# Nanobody mutations against an aminotransferase-like plant mobile domain-containing protein

The starting design was a 122-residue nanobody modelled against an aminotransferase-like plant mobile domain-containing protein, possibly a single domain of it. All structures and binding effects described here were computed, not measured.

Target sequence: MNIFYLDKDPKTCAEMHLDKHVVKMIIEYGQLMSTAHRLLDGQMYIDKTANGRSIKRWRVGDDLEDILMKASHINHPSAIWTRANRQNYIWLYRMWAYLCKEYTYRYGKIHSVETRLYQALYLPPLNIVDGQFYPPTPAMPDDCKIQNNSLASYHKYYIEHKKHFAKWTKRDVPLWFTEGLNTHNANL

Starting nanobody: QVQLQESGGGLVQAGGSLRLSCAASGTDFFRLTDGWYRQAPGKERELVASIDIWLFTEYADSVKGRFTISRDNAKNTVYLQMNSLKPEDTAVYYCAVEVRPSYRTRPVYTYWGQGTQVTVSS

Residues are numbered sequentially along each chain. The nanobody's three binding loops converged on the target's Q119–L126 stretch. In CDR1, F30 and L32 lay against target L123, while in CDR2, W54 and F56 covered target I90, P124 and R94. CDR3 met the same stretch through R100, Y103 and V108, and reached target D41, D62 and I67 through R104 and R106.

Each candidate carried mutations in the nanobody and was compared with the template, the best design up to that point.

## D52->N + I53->R + R100->Y + R104->W

D52 and I53 grazed target Y122, R100 hydrogen-bonded to the backbone of target Q119, and R104 formed salt bridges with target D41 and D62. The candidate ranked lower and could not be placed reliably. Losing the arginines' polar interactions may have contributed, but no single mutation could be blamed.

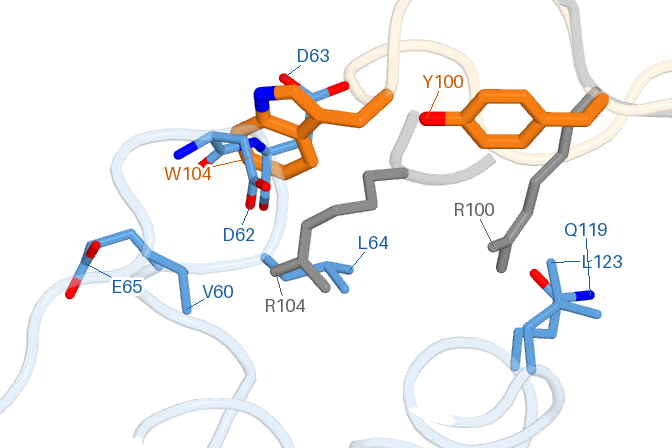
R104->W and R100->Y overlaid on the template's pose near target D62, Q119 and L123, with old side chains gray, new ones orange and target residues blue. The close-ups each come from a single predicted structure, whose polar contacts are dashed; the description keeps to bonds found in a majority of the models.

## T105->R

T105 only brushed target D63. With arginine there, the design ranked lower and its pose was uncertain. An acidic neighbor would ordinarily suit arginine, but this one fell between the nanobody's R104 and R106, possibly crowding the loop with bulk and positive charge.

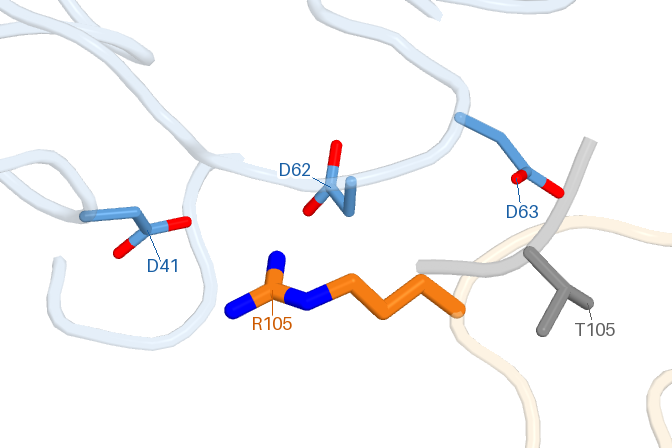
T105->R overlaid on the template's pose, with target D41, D62 and D63.

## L55->F

L55, in CDR2, had no persistent contact with the target. The ranking was essentially unchanged, and the template was kept. Phenylalanine found no partner either, so its added hydrophobic surface apparently went unused.

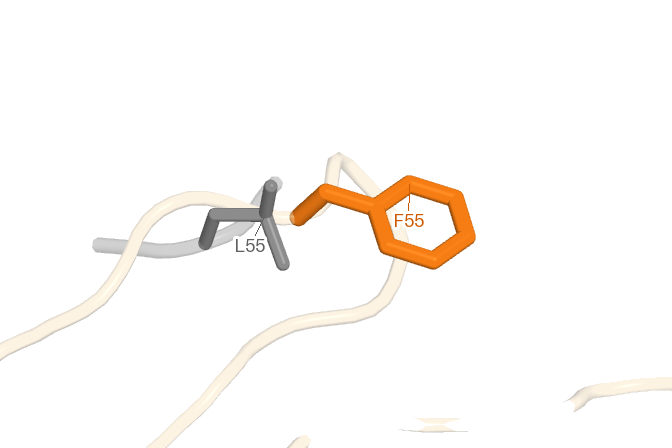
L55->F, with no target residue near enough to draw.

## W54->M + F56->Y

W54 rested against target I90 and P124, and F56 against target R94. This pair ranked lower, with no dependable pose. Flexible methionine may have replaced a flat ring poorly, or tyrosine's hydroxyl may have been hard to accommodate; the effects were not separated.

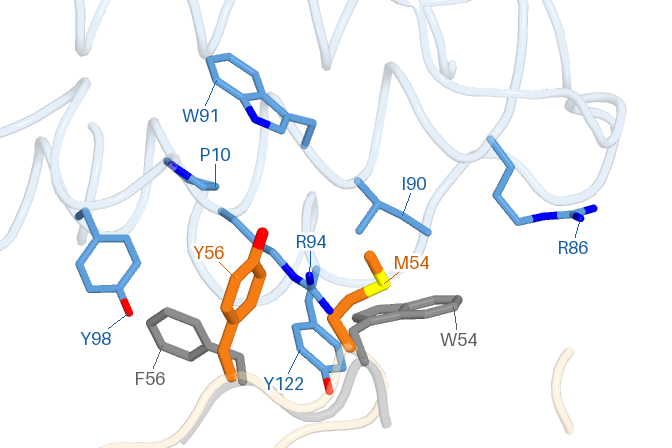
W54->M and F56->Y overlaid on the template's pose, near target I90, W91, R94 and Y98.

## P107->Y

P107 sat in CDR3 without a lasting target contact. The candidate ranked higher and became the template. Y107 lay against target D63, which also gained a hydrogen bond from the nanobody's T105, while R100 picked up contact with target L123 and F30 lost it. The new ring, or release of proline's backbone constraint, may have helped the loop settle.

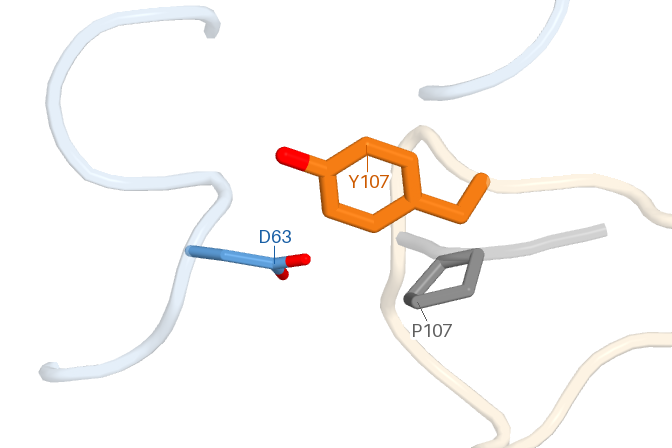
P107->Y beside target D63.

## L32->I

L32 touched target Y122 and L123. Isoleucine ranked higher and was carried forward. I32 kept only the Y122 contact. The nanobody's D52 gained a hydrogen bond to that tyrosine as T33 lost one, and T105 lost its bond to target D63. Branching nearer the backbone may have improved the fit around Y122, though the contacts showed no obvious net gain.

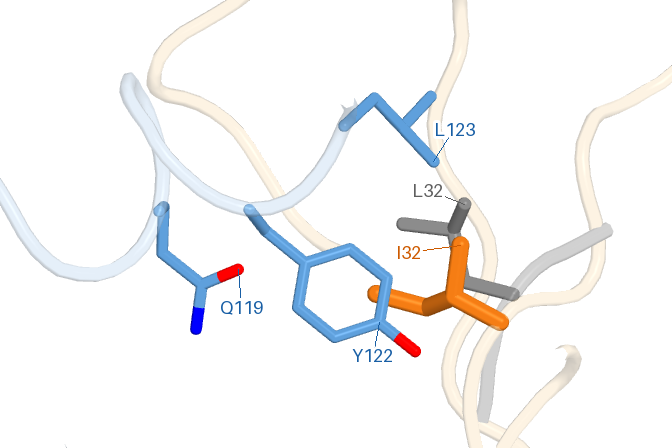
L32->I with target Q119, Y122 and L123.

## T105->R + R106->V

T105 skimmed target D63, L64, Q119 and A120, and R106 leaned on target I67. The result was level with the template, which stayed in place.

R105 formed a salt bridge with target D63, while V106 hydrogen-bonded to D63 through its backbone and nestled against target L64 and A120. Nanobody F30 and I53 gained contact with target L123, and F56 with target Y98, but R104 lost its close fit against target D41 and D62. Gains and losses seemingly balanced. Removing R106 may have made R105 tolerable, although the template had also changed since T105->R was tried alone.

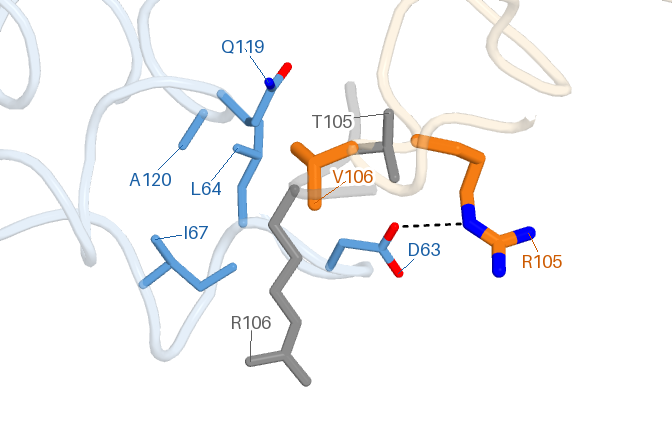
R106->V and T105->R with target D63, L64, I67, Q119 and A120.

## I53->W + R100->L + Y103->W + V108->Y

I53 lightly touched target Y122 and L123, and V108 met target Q119. R100 and Y103 both contacted target L123 and hydrogen-bonded to the backbone of target Q119 and P124, respectively. The candidate ranked far lower, and no reliable complex emerged. Leucine cannot make a side-chain hydrogen bond, and the larger rings may have crowded the site, but the causes remained entangled.

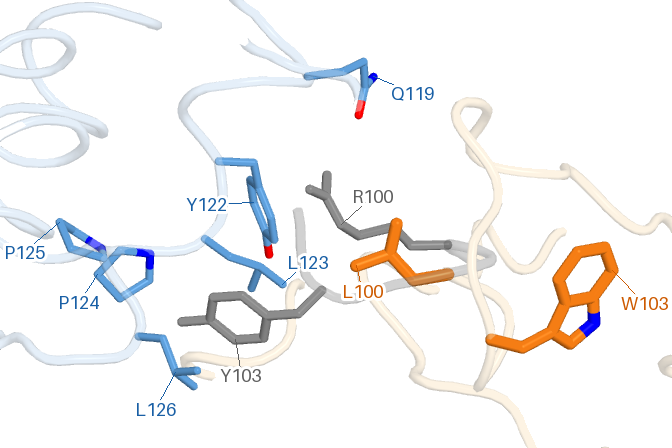
Y103->W and R100->L overlaid on the template's pose, beside target Q119 and Y122–L126.

## D52->Y

D52 hydrogen-bonded to target Y122. The substitution ranked lower. Y52 lay against Y122 without that bond, even as the backbones of nanobody I32 and I53 gained hydrogen bonds to Y122 and T105 regained one to target D63. The small, charged acceptor probably suited this spot better than a ring, though the contacts alone did not explain the drop.

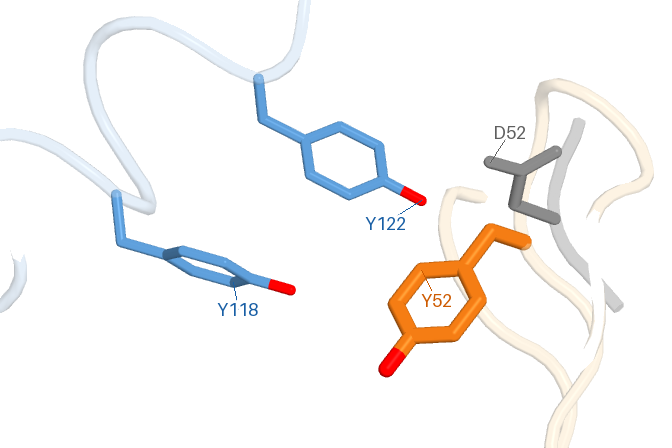
D52->Y with target Y118 and Y122.

## I32->V + F56->W + R100->I + V108->P

I32 contacted target Y122, F56 target I90 and R94, and V108 target Q119, while R100 bridged target Q119 and L123. Together the mutations ranked far lower and left the pose unresolved. R100's hydrogen bond was again removed, and proline may have distorted CDR3, but neither effect was isolated.

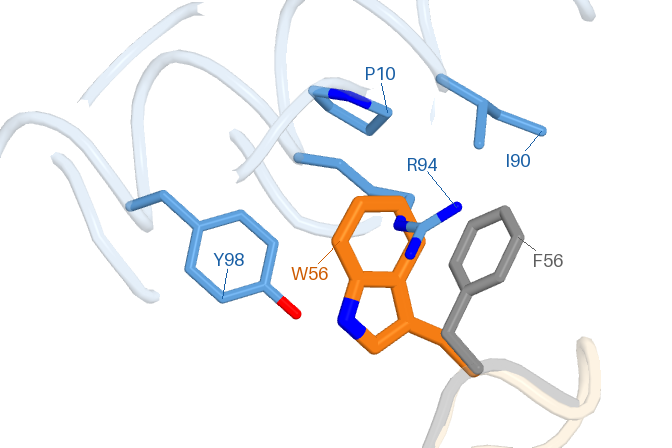
F56->W overlaid on the template's pose, with target P10, I90, R94 and Y98.

## F56->L

F56 lay across target I90 and R94. Leucine ranked lower. It made no sustained target contact, and a regained hydrogen bond from nanobody T105 to target D63 did not compensate. The phenyl ring's reach and flat face probably mattered more than hydrophobicity alone.

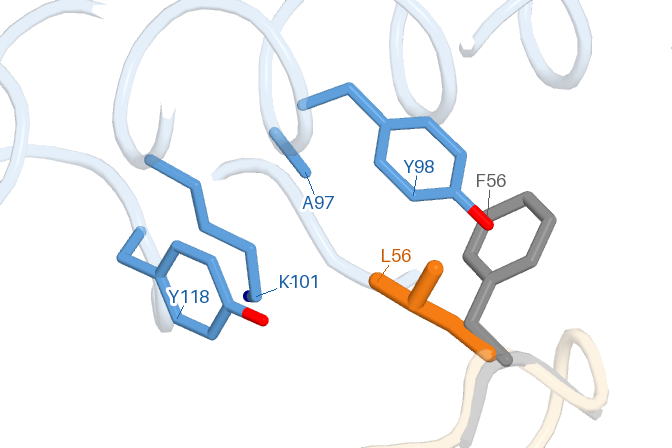
F56->L with the old binder overlaid on the new pose, near target A97, Y98, K101 and Y118.

## I53->Y + W54->F + T105->R + R106->V

I53 made only glancing contact with target Y122 and L123, and W54 covered target I90 and P124. T105 lay loosely near target D63, and R106 touched target I67. This combination ranked higher and replaced the template.

Y53 lay against target Y122 and L123, with a backbone hydrogen bond to Y122, and F54 spanned target I90 and Y122–P124. R105 and V106 repeated their earlier interactions with target D63, L64 and A120. Nanobody F30 regained target L123, D52 drew closer to target Y122, and R104 traded close contact with target D41 and D62 for a hydrogen bond to the target's V60 backbone.

Because the CDR3 pair had been neutral on the same template, the gain probably required one or both CDR2 mutations, whose rings could fit snugly along this hydrophobic stretch.

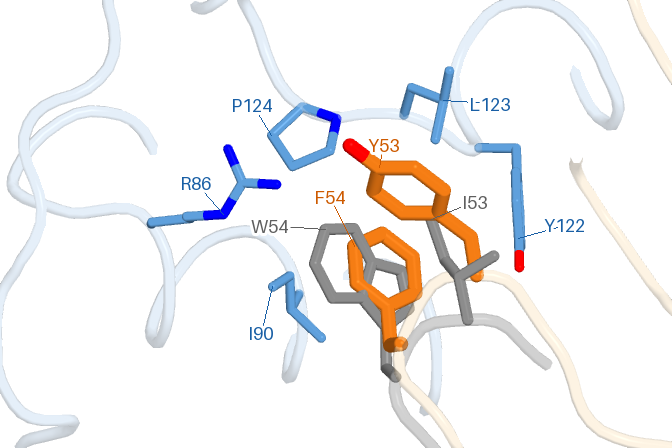
W54->F and I53->Y with target R86, I90, Y122, L123 and P124.

## F54->V

F54 spanned target I90, Y122, L123 and P124. Valine ranked far lower, and its complex could not be modelled with confidence. It was probably too short to cover the surface between the target's I90 helix and the neighboring loop.

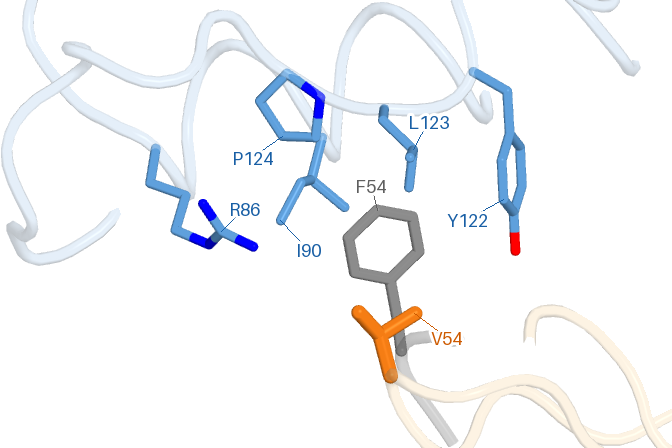
F54->V overlaid on the template's pose, with target I90 and Y122–P124.

## Y103->G

Y103 rested on target L123, P124 and L126 and hydrogen-bonded to the P124 backbone. Removing its side chain ranked far lower. G103 held no contact, nanobody R100 lost target L123, and R104 lost its bond to target V60. R105 exchanged its salt bridge with target D63 for a backbone hydrogen bond and contact with target L64. The tyrosine thus appeared to anchor CDR3 as a whole.

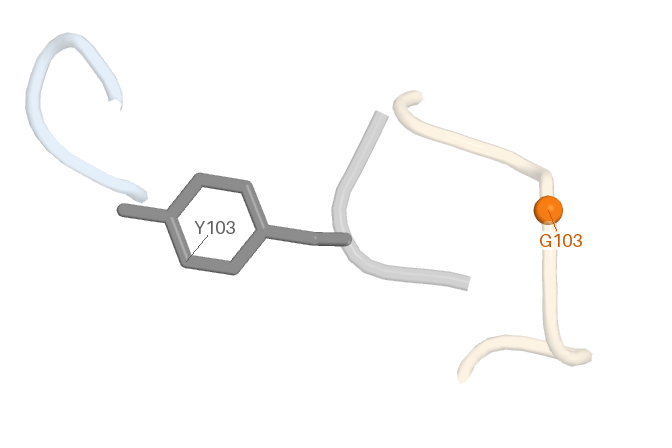
Y103->G with the old binder overlaid on the new pose and no target residue near enough to draw.

## F29->V + L55->G

Neither F29 in CDR1 nor L55 in CDR2 engaged the target consistently. The candidate ranked higher and became the template. V29 and G55 also stayed clear of the target, so contacts did not explain the gain; an effect on loop shape was possible.

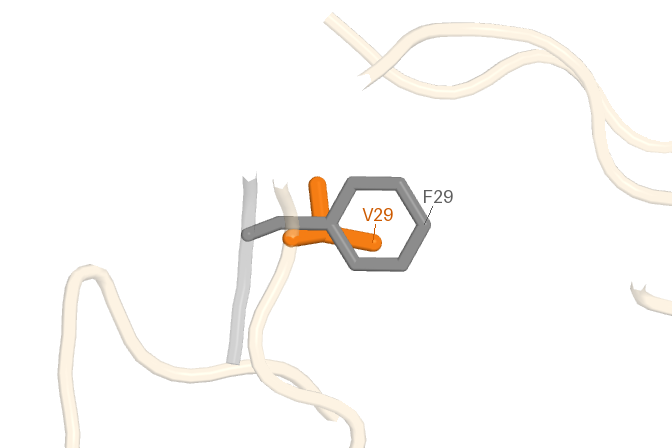
F29->V, with no target residue near enough to draw.

## F54->V

In the updated template, F54 still covered target I90 and Y122–P124. Once again, valine ranked far lower. The nanobody adopted a different pose, with V54 against target Y93 and R94 and a backbone hydrogen bond to R94. The shift suggested that the ring helped set the nanobody's orientation.

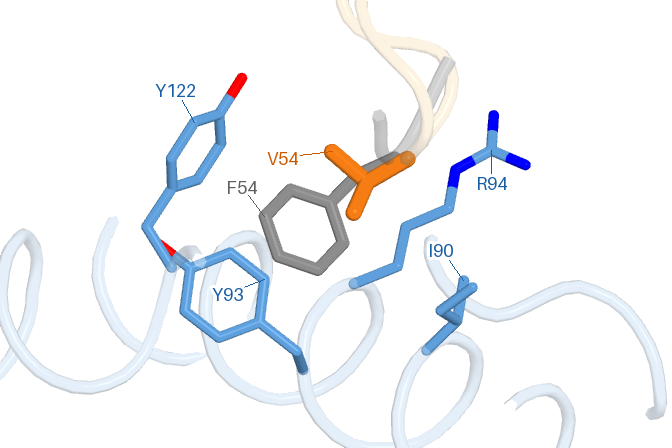
F54->V with the old binder overlaid on the new pose, near target I90, Y93, R94 and Y122.

## The final design

The best design carried F29->V + L32->I + I53->Y + W54->F + L55->G + T105->R + R106->V + P107->Y. It ranked far higher than the starting nanobody, with a confidently predicted interface that also included a salt bridge from nanobody E58 to target K101.

Final nanobody: QVQLQESGGGLVQAGGSLRLSCAASGTDVFRITDGWYRQAPGKERELVASIDYFGFTEYADSVKGRFTISRDNAKNTVYLQMNSLKPEDTAVYYCAVEVRPSYRRVYVYTYWGQGTQVTVSS

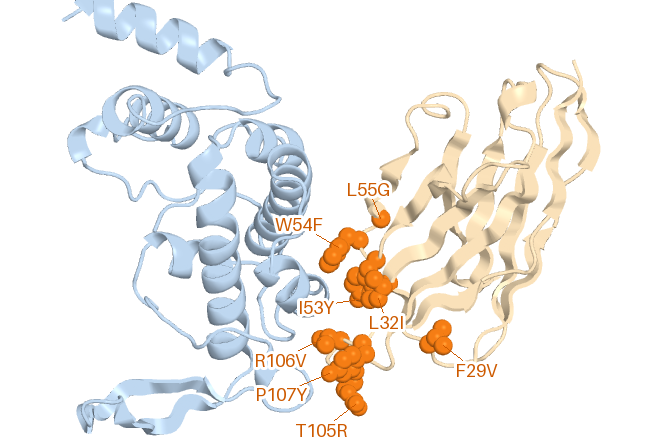
The final complex, with the target pale blue, the nanobody pale orange and side chains that differ from the start as orange spheres.

## What the predictions favor

The predictions favored aromatic coverage of the target's Y122–L126 loop and nearby I90 and R94. Nanobody F54, F56 and Y103 had the clearest support, since shrinking each alone lowered the ranking. Around target Y122, isoleucine at nanobody position 32 and aspartate at 52 were preferred, while Y53 was supported only in combination. R100 bonded to the target's Q119 backbone beside V108, and every candidate replacing it ranked lower, though always with other mutations present.

Near target D63, tyrosine was favored over proline at nanobody position 107, although its own contact did not persist in the final model. R105 supplied a complementary charge and V106 a small hydrophobe for target L64 and A120, a pairing that was neutral by itself. Smaller residues at the noncontacting positions 29 and 55 were favored jointly.

The models argued against small side chains at nanobody positions 54, 56 and 103, tyrosine at 52, consecutive arginines at 104–106, and replacing several hydrogen-bonding contacts at once.